Minibinder design against a Micrococcales N-acetyltransferase domain

The target was an N-acetyltransferase domain-containing protein from Micrococcales, and the sequence used may be only one domain of it.

Target sequence: MIEREDQLIGDVMLRIEDGWAQAEVAEQGRGVQAELGWTLDPAHQGRGYATEALRAVIGACFTQLGLRRVHAGCFAANEPSWRVMERLGMRREEHSRKTGLHRSGEWMDGMNYGLLAEEWRG

The site comprised a target strand from G10 to I16, a second from E35 to T39, helical residues between Y49 and L65, and nearby loops. The starting binder had 65 residues, forming three strands and two helices.

Starting design: MTITIRPHTMPLPDGDLPVEIMSFQFDDGRLHRVLILPPGASRRDQRRFYRAWRRNRRRFRRLLR

Nothing here was measured: every structure and outcome is a prediction. Each candidate was built from, and compared with, the best design so far, called the working design. Substitutions always refer to the binder.

1. H32->V changed a residue in the binder's third strand that lay against target I2 and A53. The candidate ranked better and became the working design. V32 had no consistent target contact, but the binder shifted, bringing its F26 onto target A56 and its W53 onto target M13 and G37, while R33 left target M1. The smaller, strand-favoring valine may have let the binder settle differently.

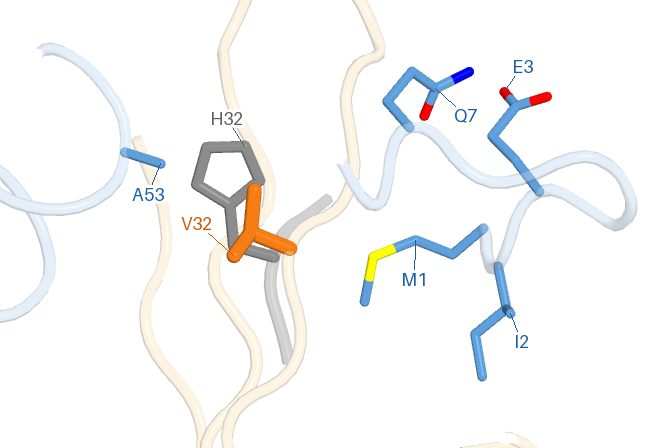
H32->V near target M1, I2, E3, Q7 and A53, with the old side chain gray, the new one orange and target residues blue. Only one of the repeated predictions is pictured each time, with dashes for its possible hydrogen bonds; only those that persist from model to model count as bonds in the text.

2. M22->F replaced a second-strand methionine that rested on target A60. This ranked far worse and was dropped. The complex could not be modelled with confidence, so the new contacts are unknown. Possibly a rigid ring did not fit where a flexible chain had.

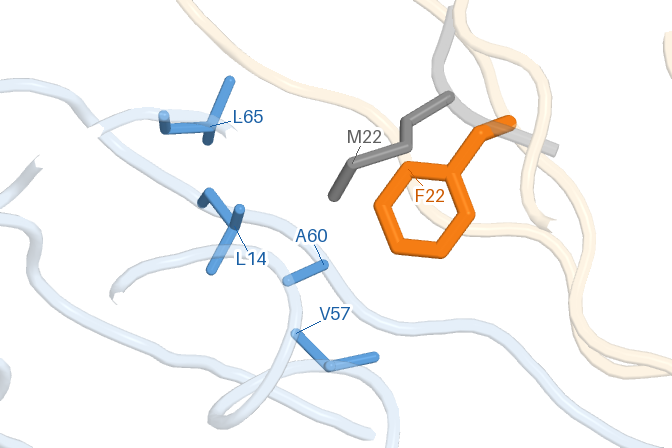
M22->F with target L14, V57, A60 and L65.

3. L35->K put a charge at a third-strand position whose backbone hydrogen-bonded to target V12 and L14. The candidate ranked lower and was set aside. Both backbone links survived, but the binder moved and its V34 lost target M13. Leucine's nonpolar side chain may have supported the paired strands in a way lysine could not.

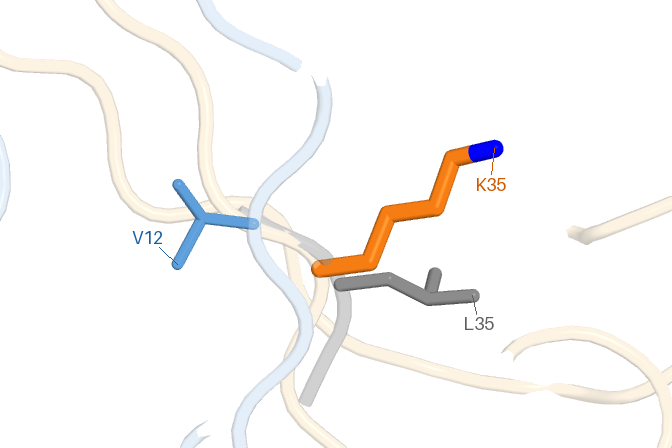
L35->K beside target V12.

4. P39->A altered the loop after the third strand, where proline touched target I16 and G31. It ranked higher, and the working design now carried V32 and A39. Alanine kept only the I16 contact, in a shifted pose. The contacts do not explain the gain, though a more flexible loop may have helped.

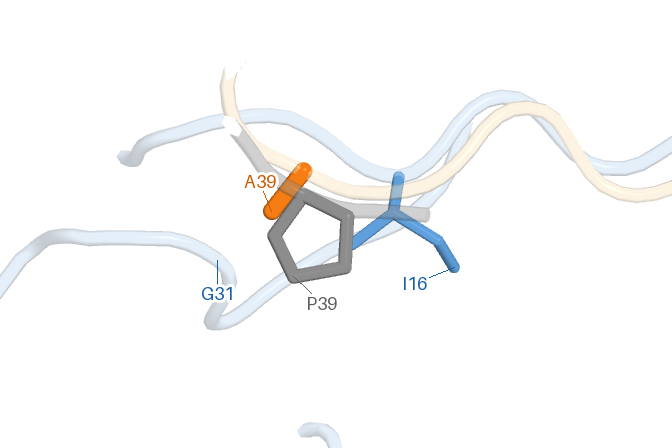
P39->A with target I16 and G31.

5. V34->L enlarged a third-strand residue that sat against target V12, M13, L14 and V57. The result ranked far worse, and valine stayed. Leucine reached all of these except M13, but the binder shifted and its L35 lost the backbone hydrogen bond to target V12. The longer side chain probably disturbed the pairing of the strands.

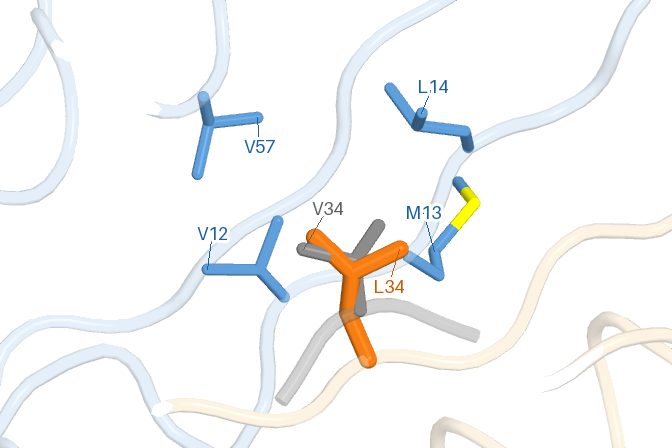
L34 and the V34 it replaced, among target V12, M13, L14 and V57.

6. I5->L exchanged isomers in the first strand, where isoleucine only grazed target L65. The ranking was essentially unchanged, so the working design stood. Leucine was just as marginal a contact, and although binder M22 gained target L65 as the pose moved, this peripheral position seemed indifferent to the swap.

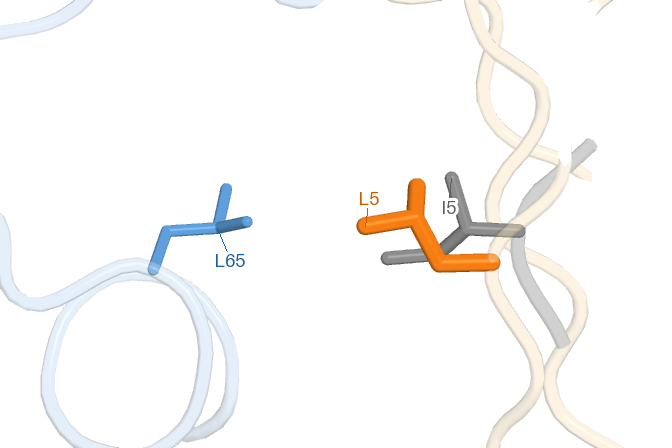
I5->L near target L65.

7. I36->V shortened a third-strand side chain lying on target L14 and I16. The candidate ranked about level and was not adopted. Valine held both contacts, while binder M22 slid from target A60 to L65. A smaller branched, nonpolar residue apparently covered this patch adequately.

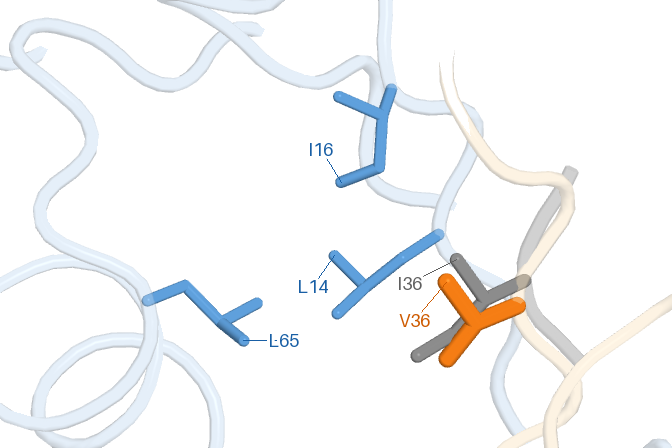
I36->V with target L14, I16 and L65.

8. L31->D placed an acid early in the third strand, where the backbone hydrogen-bonded to target Q7. It ranked neither better nor worse, and leucine remained. D31 made no lasting target contact, but in the shifted pose binder W53 and R57 met target D11, perhaps offsetting the loss.

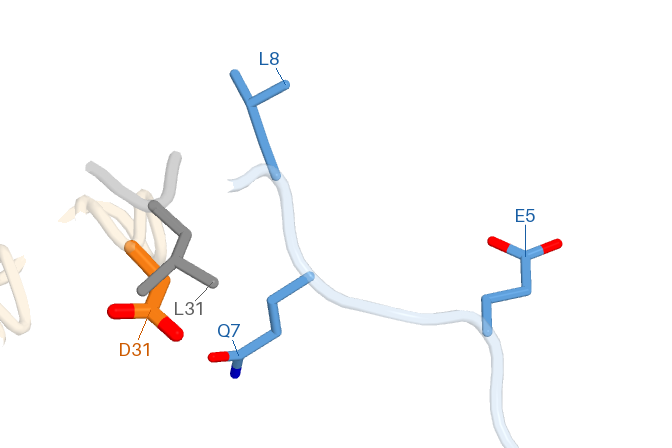
L31->D near target E5, Q7 and L8.

9. W53->N removed a large ring from the binder's first helix, where it covered target M13, G37, W38 and T39. This candidate ranked worse and was discarded. Asparagine reached only M13, and binder R57 came away from target T39. A small polar group was probably a poor substitute for an aromatic surface across these target strands.

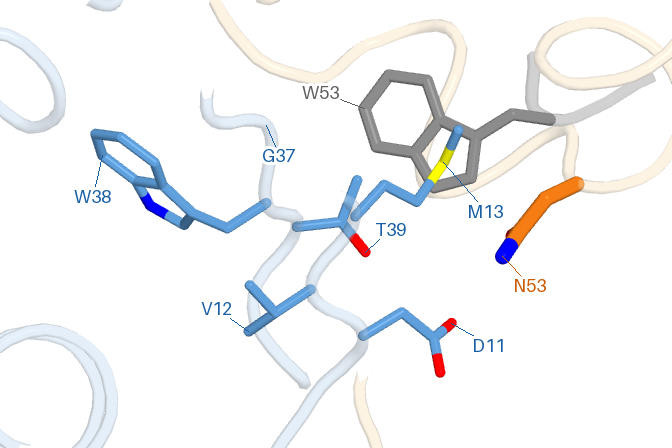
W53->N with target D11, V12, M13, G37, W38 and T39.

10. F24->L, A39->P, F49->A and W53->F were made together. In the second strand F24 had touched target A56, V57 and A60, and loop residue A39 had touched target I16. In the first helix F49 had lain on target M13 and L14, and W53 on target M13 and G37 to T39. The combination ranked better and became the working design. L24 kept A56 and V57, the restored P39 kept I16, A49 lost steady contact, and F53 moved to target D11. Binder L31 gained a backbone hydrogen bond to target I9, which V32 now also touched. Less bulk may have allowed longer strand pairing, but no single substitution can be credited.

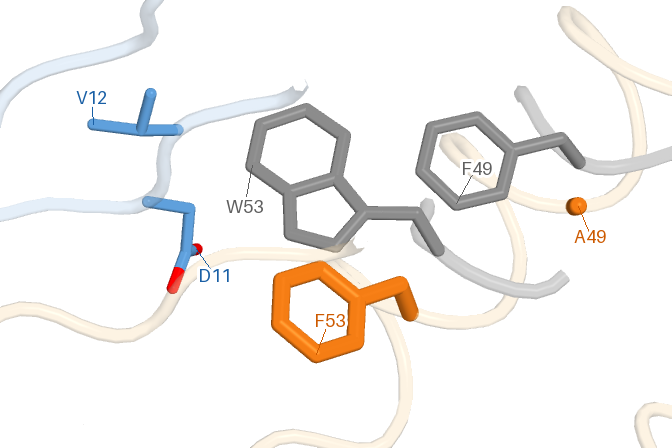
W53->F and F49->A near target D11 and V12, with the old binder laid onto the new pose.

11. V32->H, A49->F and F53->W restored three starting residues, alongside R59->E in the second helix. V32 had touched target I9 and A53, and F53 target D11, while A49 and R59 had no regular partners. The candidate ranked lower, and none was kept. H32 lay on target Y49 and A53, F49 regained target M13 and L14, and W53 spread widely and hydrogen-bonded to the target G10 backbone. E59 stayed clear of the target. However, binder L31 lost its backbone bond to target Q7, and R30 left target I9. Contact around the large rings may have come at the expense of the start of the third strand.

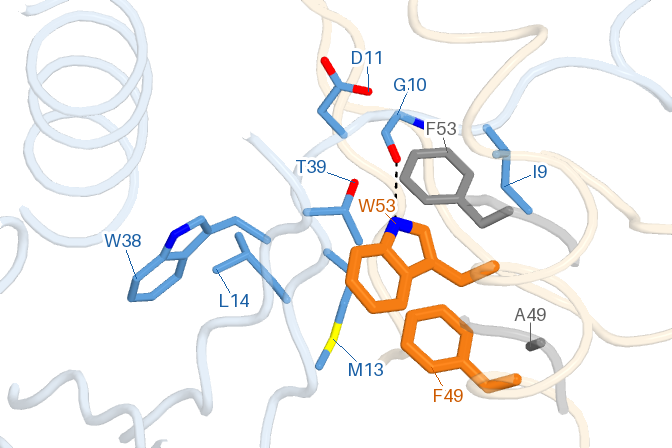
F53->W and A49->F with target I9, G10, D11, M13, L14, W38 and T39, the old binder laid onto the new pose.

12. R33->K and L35->W in the third strand came with R43->L and R54->L in the first helix. R33 had formed a salt bridge with target D11, touched L8 and paired with G10 and V12, while L35 paired with target V12 and L14. R43 had bridged to target E35 beside the like-charged R15, and R54 had touched target D11 and T39. The set ranked far worse and was rejected. The backbone pairing held, K33 traded target D11 for E3 and E5, and W35 hydrogen-bonded to D11, but neither new leucine engaged the target. Lost arginine contacts and bulk at 35 were both plausible causes.

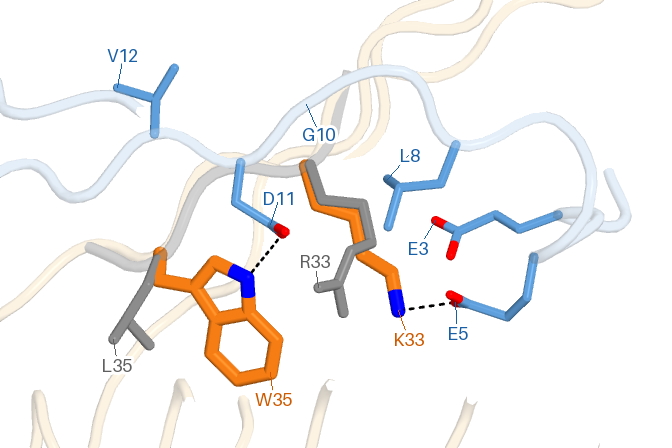
R33->K and L35->W with target E3, E5, L8, G10, D11 and V12.

13. L24->F, V34->A, R43->E and F53->W were combined. L24 had touched target A56 and V57, V34 target V12, L14 and V57, R43 target E35 and R15, and F53 target D11. Ranking far lower, the candidate left the working design in place. F24 added target A60 and W53 stayed on D11, but A34 no longer reached V57, and E43 found no stable partner, even with target R15 nearby. A gap at 34 or the missing salt bridge could have been responsible, though neither was tested alone.

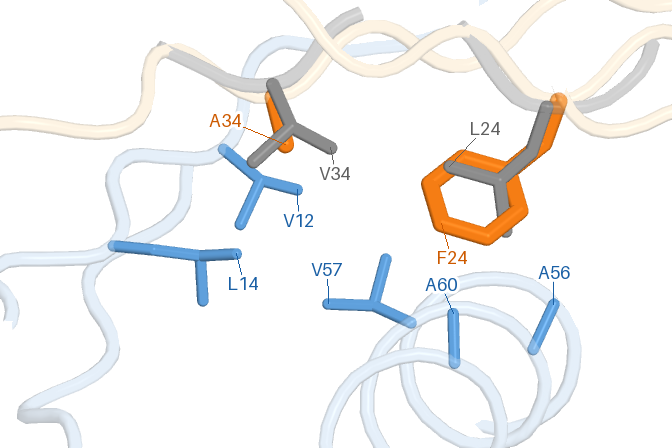
L24->F and V34->A with target V12, L14, A56, V57 and A60.

14. L35->Y was a lone substitution at the position backbone-paired with target V12 and L14. It ranked far worse and was not retained. The pairing persisted, but the binder shifted, gaining contacts with target E3 while its A41 lost a hydrogen bond to target R15 and its R43 lost both R15 and E35. Taken with the lysine and tryptophan candidates, this suggested that the position needed a moderately sized nonpolar side chain to seat the binder.

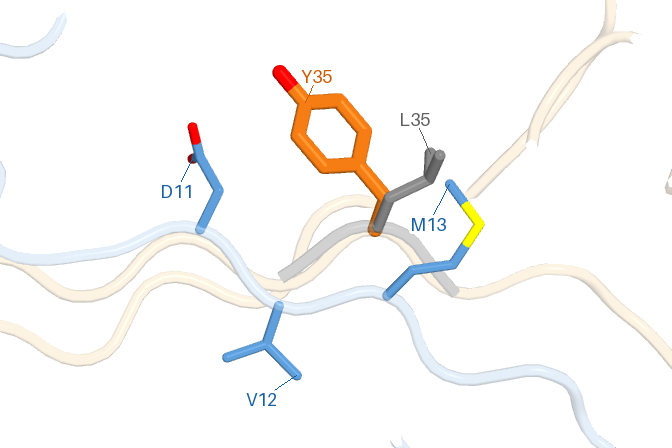
L35->Y with target D11, V12 and M13.

15. R30->I replaced an arginine at the start of the third strand that touched target I9 and formed a salt bridge with target E52. The candidate ranked far lower, so arginine stayed. Isoleucine lay against target Q7, I9 and Y49 but could not pair with the acid. Binder R33 also lost its backbone bond to target G10, and V34 lost target V57. The salt bridge had probably anchored this end of the strand.

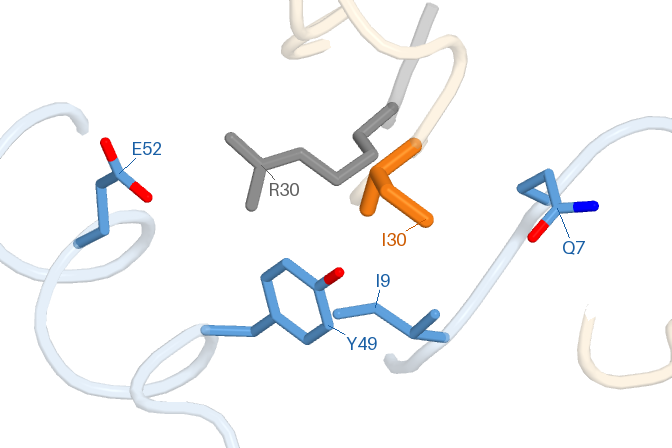
R30->I with target Q7, I9, Y49 and E52.

16. I36->T introduced a hydroxyl where isoleucine touched target L14, I16 and L65. This ranked worse and was not carried forward. Threonine kept L14 and I16 but not L65, and binder A41 and Y50 lost hydrogen bonds to target R15 and the T39 backbone, respectively. Since the similarly sized valine had been tolerated in an earlier design, polarity on a hydrophobic patch was the likelier problem.

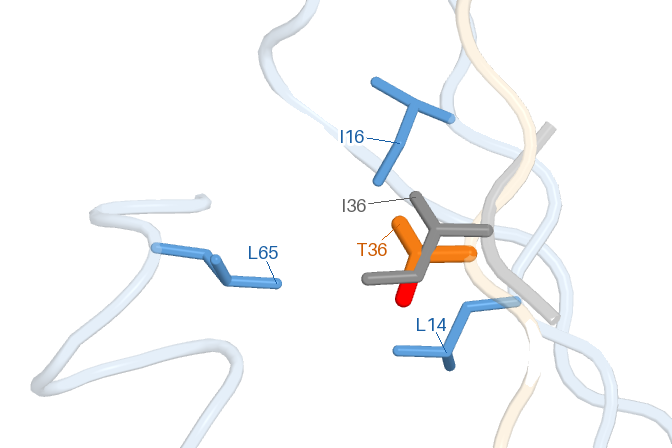
I36->T with target L14, I16 and L65.

The best design overall was candidate 10, which ranked far better than the start and had a confidently predicted interface. Its net substitutions were F24->L, H32->V, F49->A and W53->F.

Final design: MTITIRPHTMPLPDGDLPVEIMSLQFDDGRLVRVLILPPGASRRDQRRAYRAFRRNRRRFRRLLR

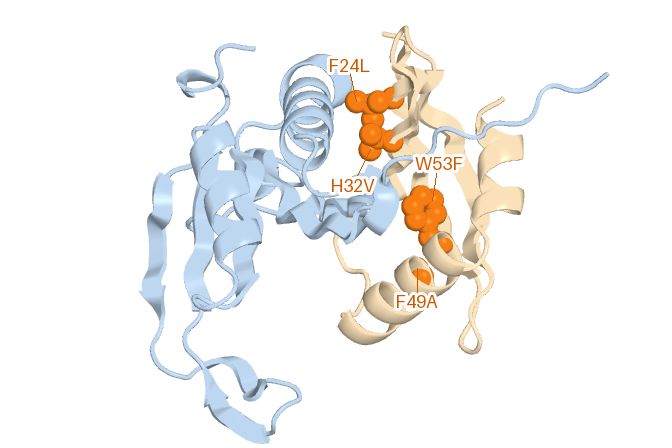
The final complex, with the target pale blue, the binder pale orange and side chains that differ from the start as orange spheres.

The predictions favored a binder whose third strand, from L31 to L37, paired its backbone along target Q7 to I16. Along that strand they favored valine at 32 and 34, leucine at 35, and isoleucine at 36, where valine was also tolerated. Binder M22, L24 and F26 covered the target helix with nonpolar side chains, and Y50 and F53 lay over the region around target D11. Arginines supplied the salt bridges: binder R30 to target E52, R33 and R57 to D11, and R43 to E35. Of these, only R30 was tested alone.

The predictions disfavored phenylalanine at 22, loss of the arginine at 30, a larger and possibly also a smaller residue at 34, lysine or aromatics at 35, a polar group at 36, and asparagine at 53. Above all, they favored side chains that left the strand pairing and its flanking salt bridges undisturbed over those that simply touched more of the target.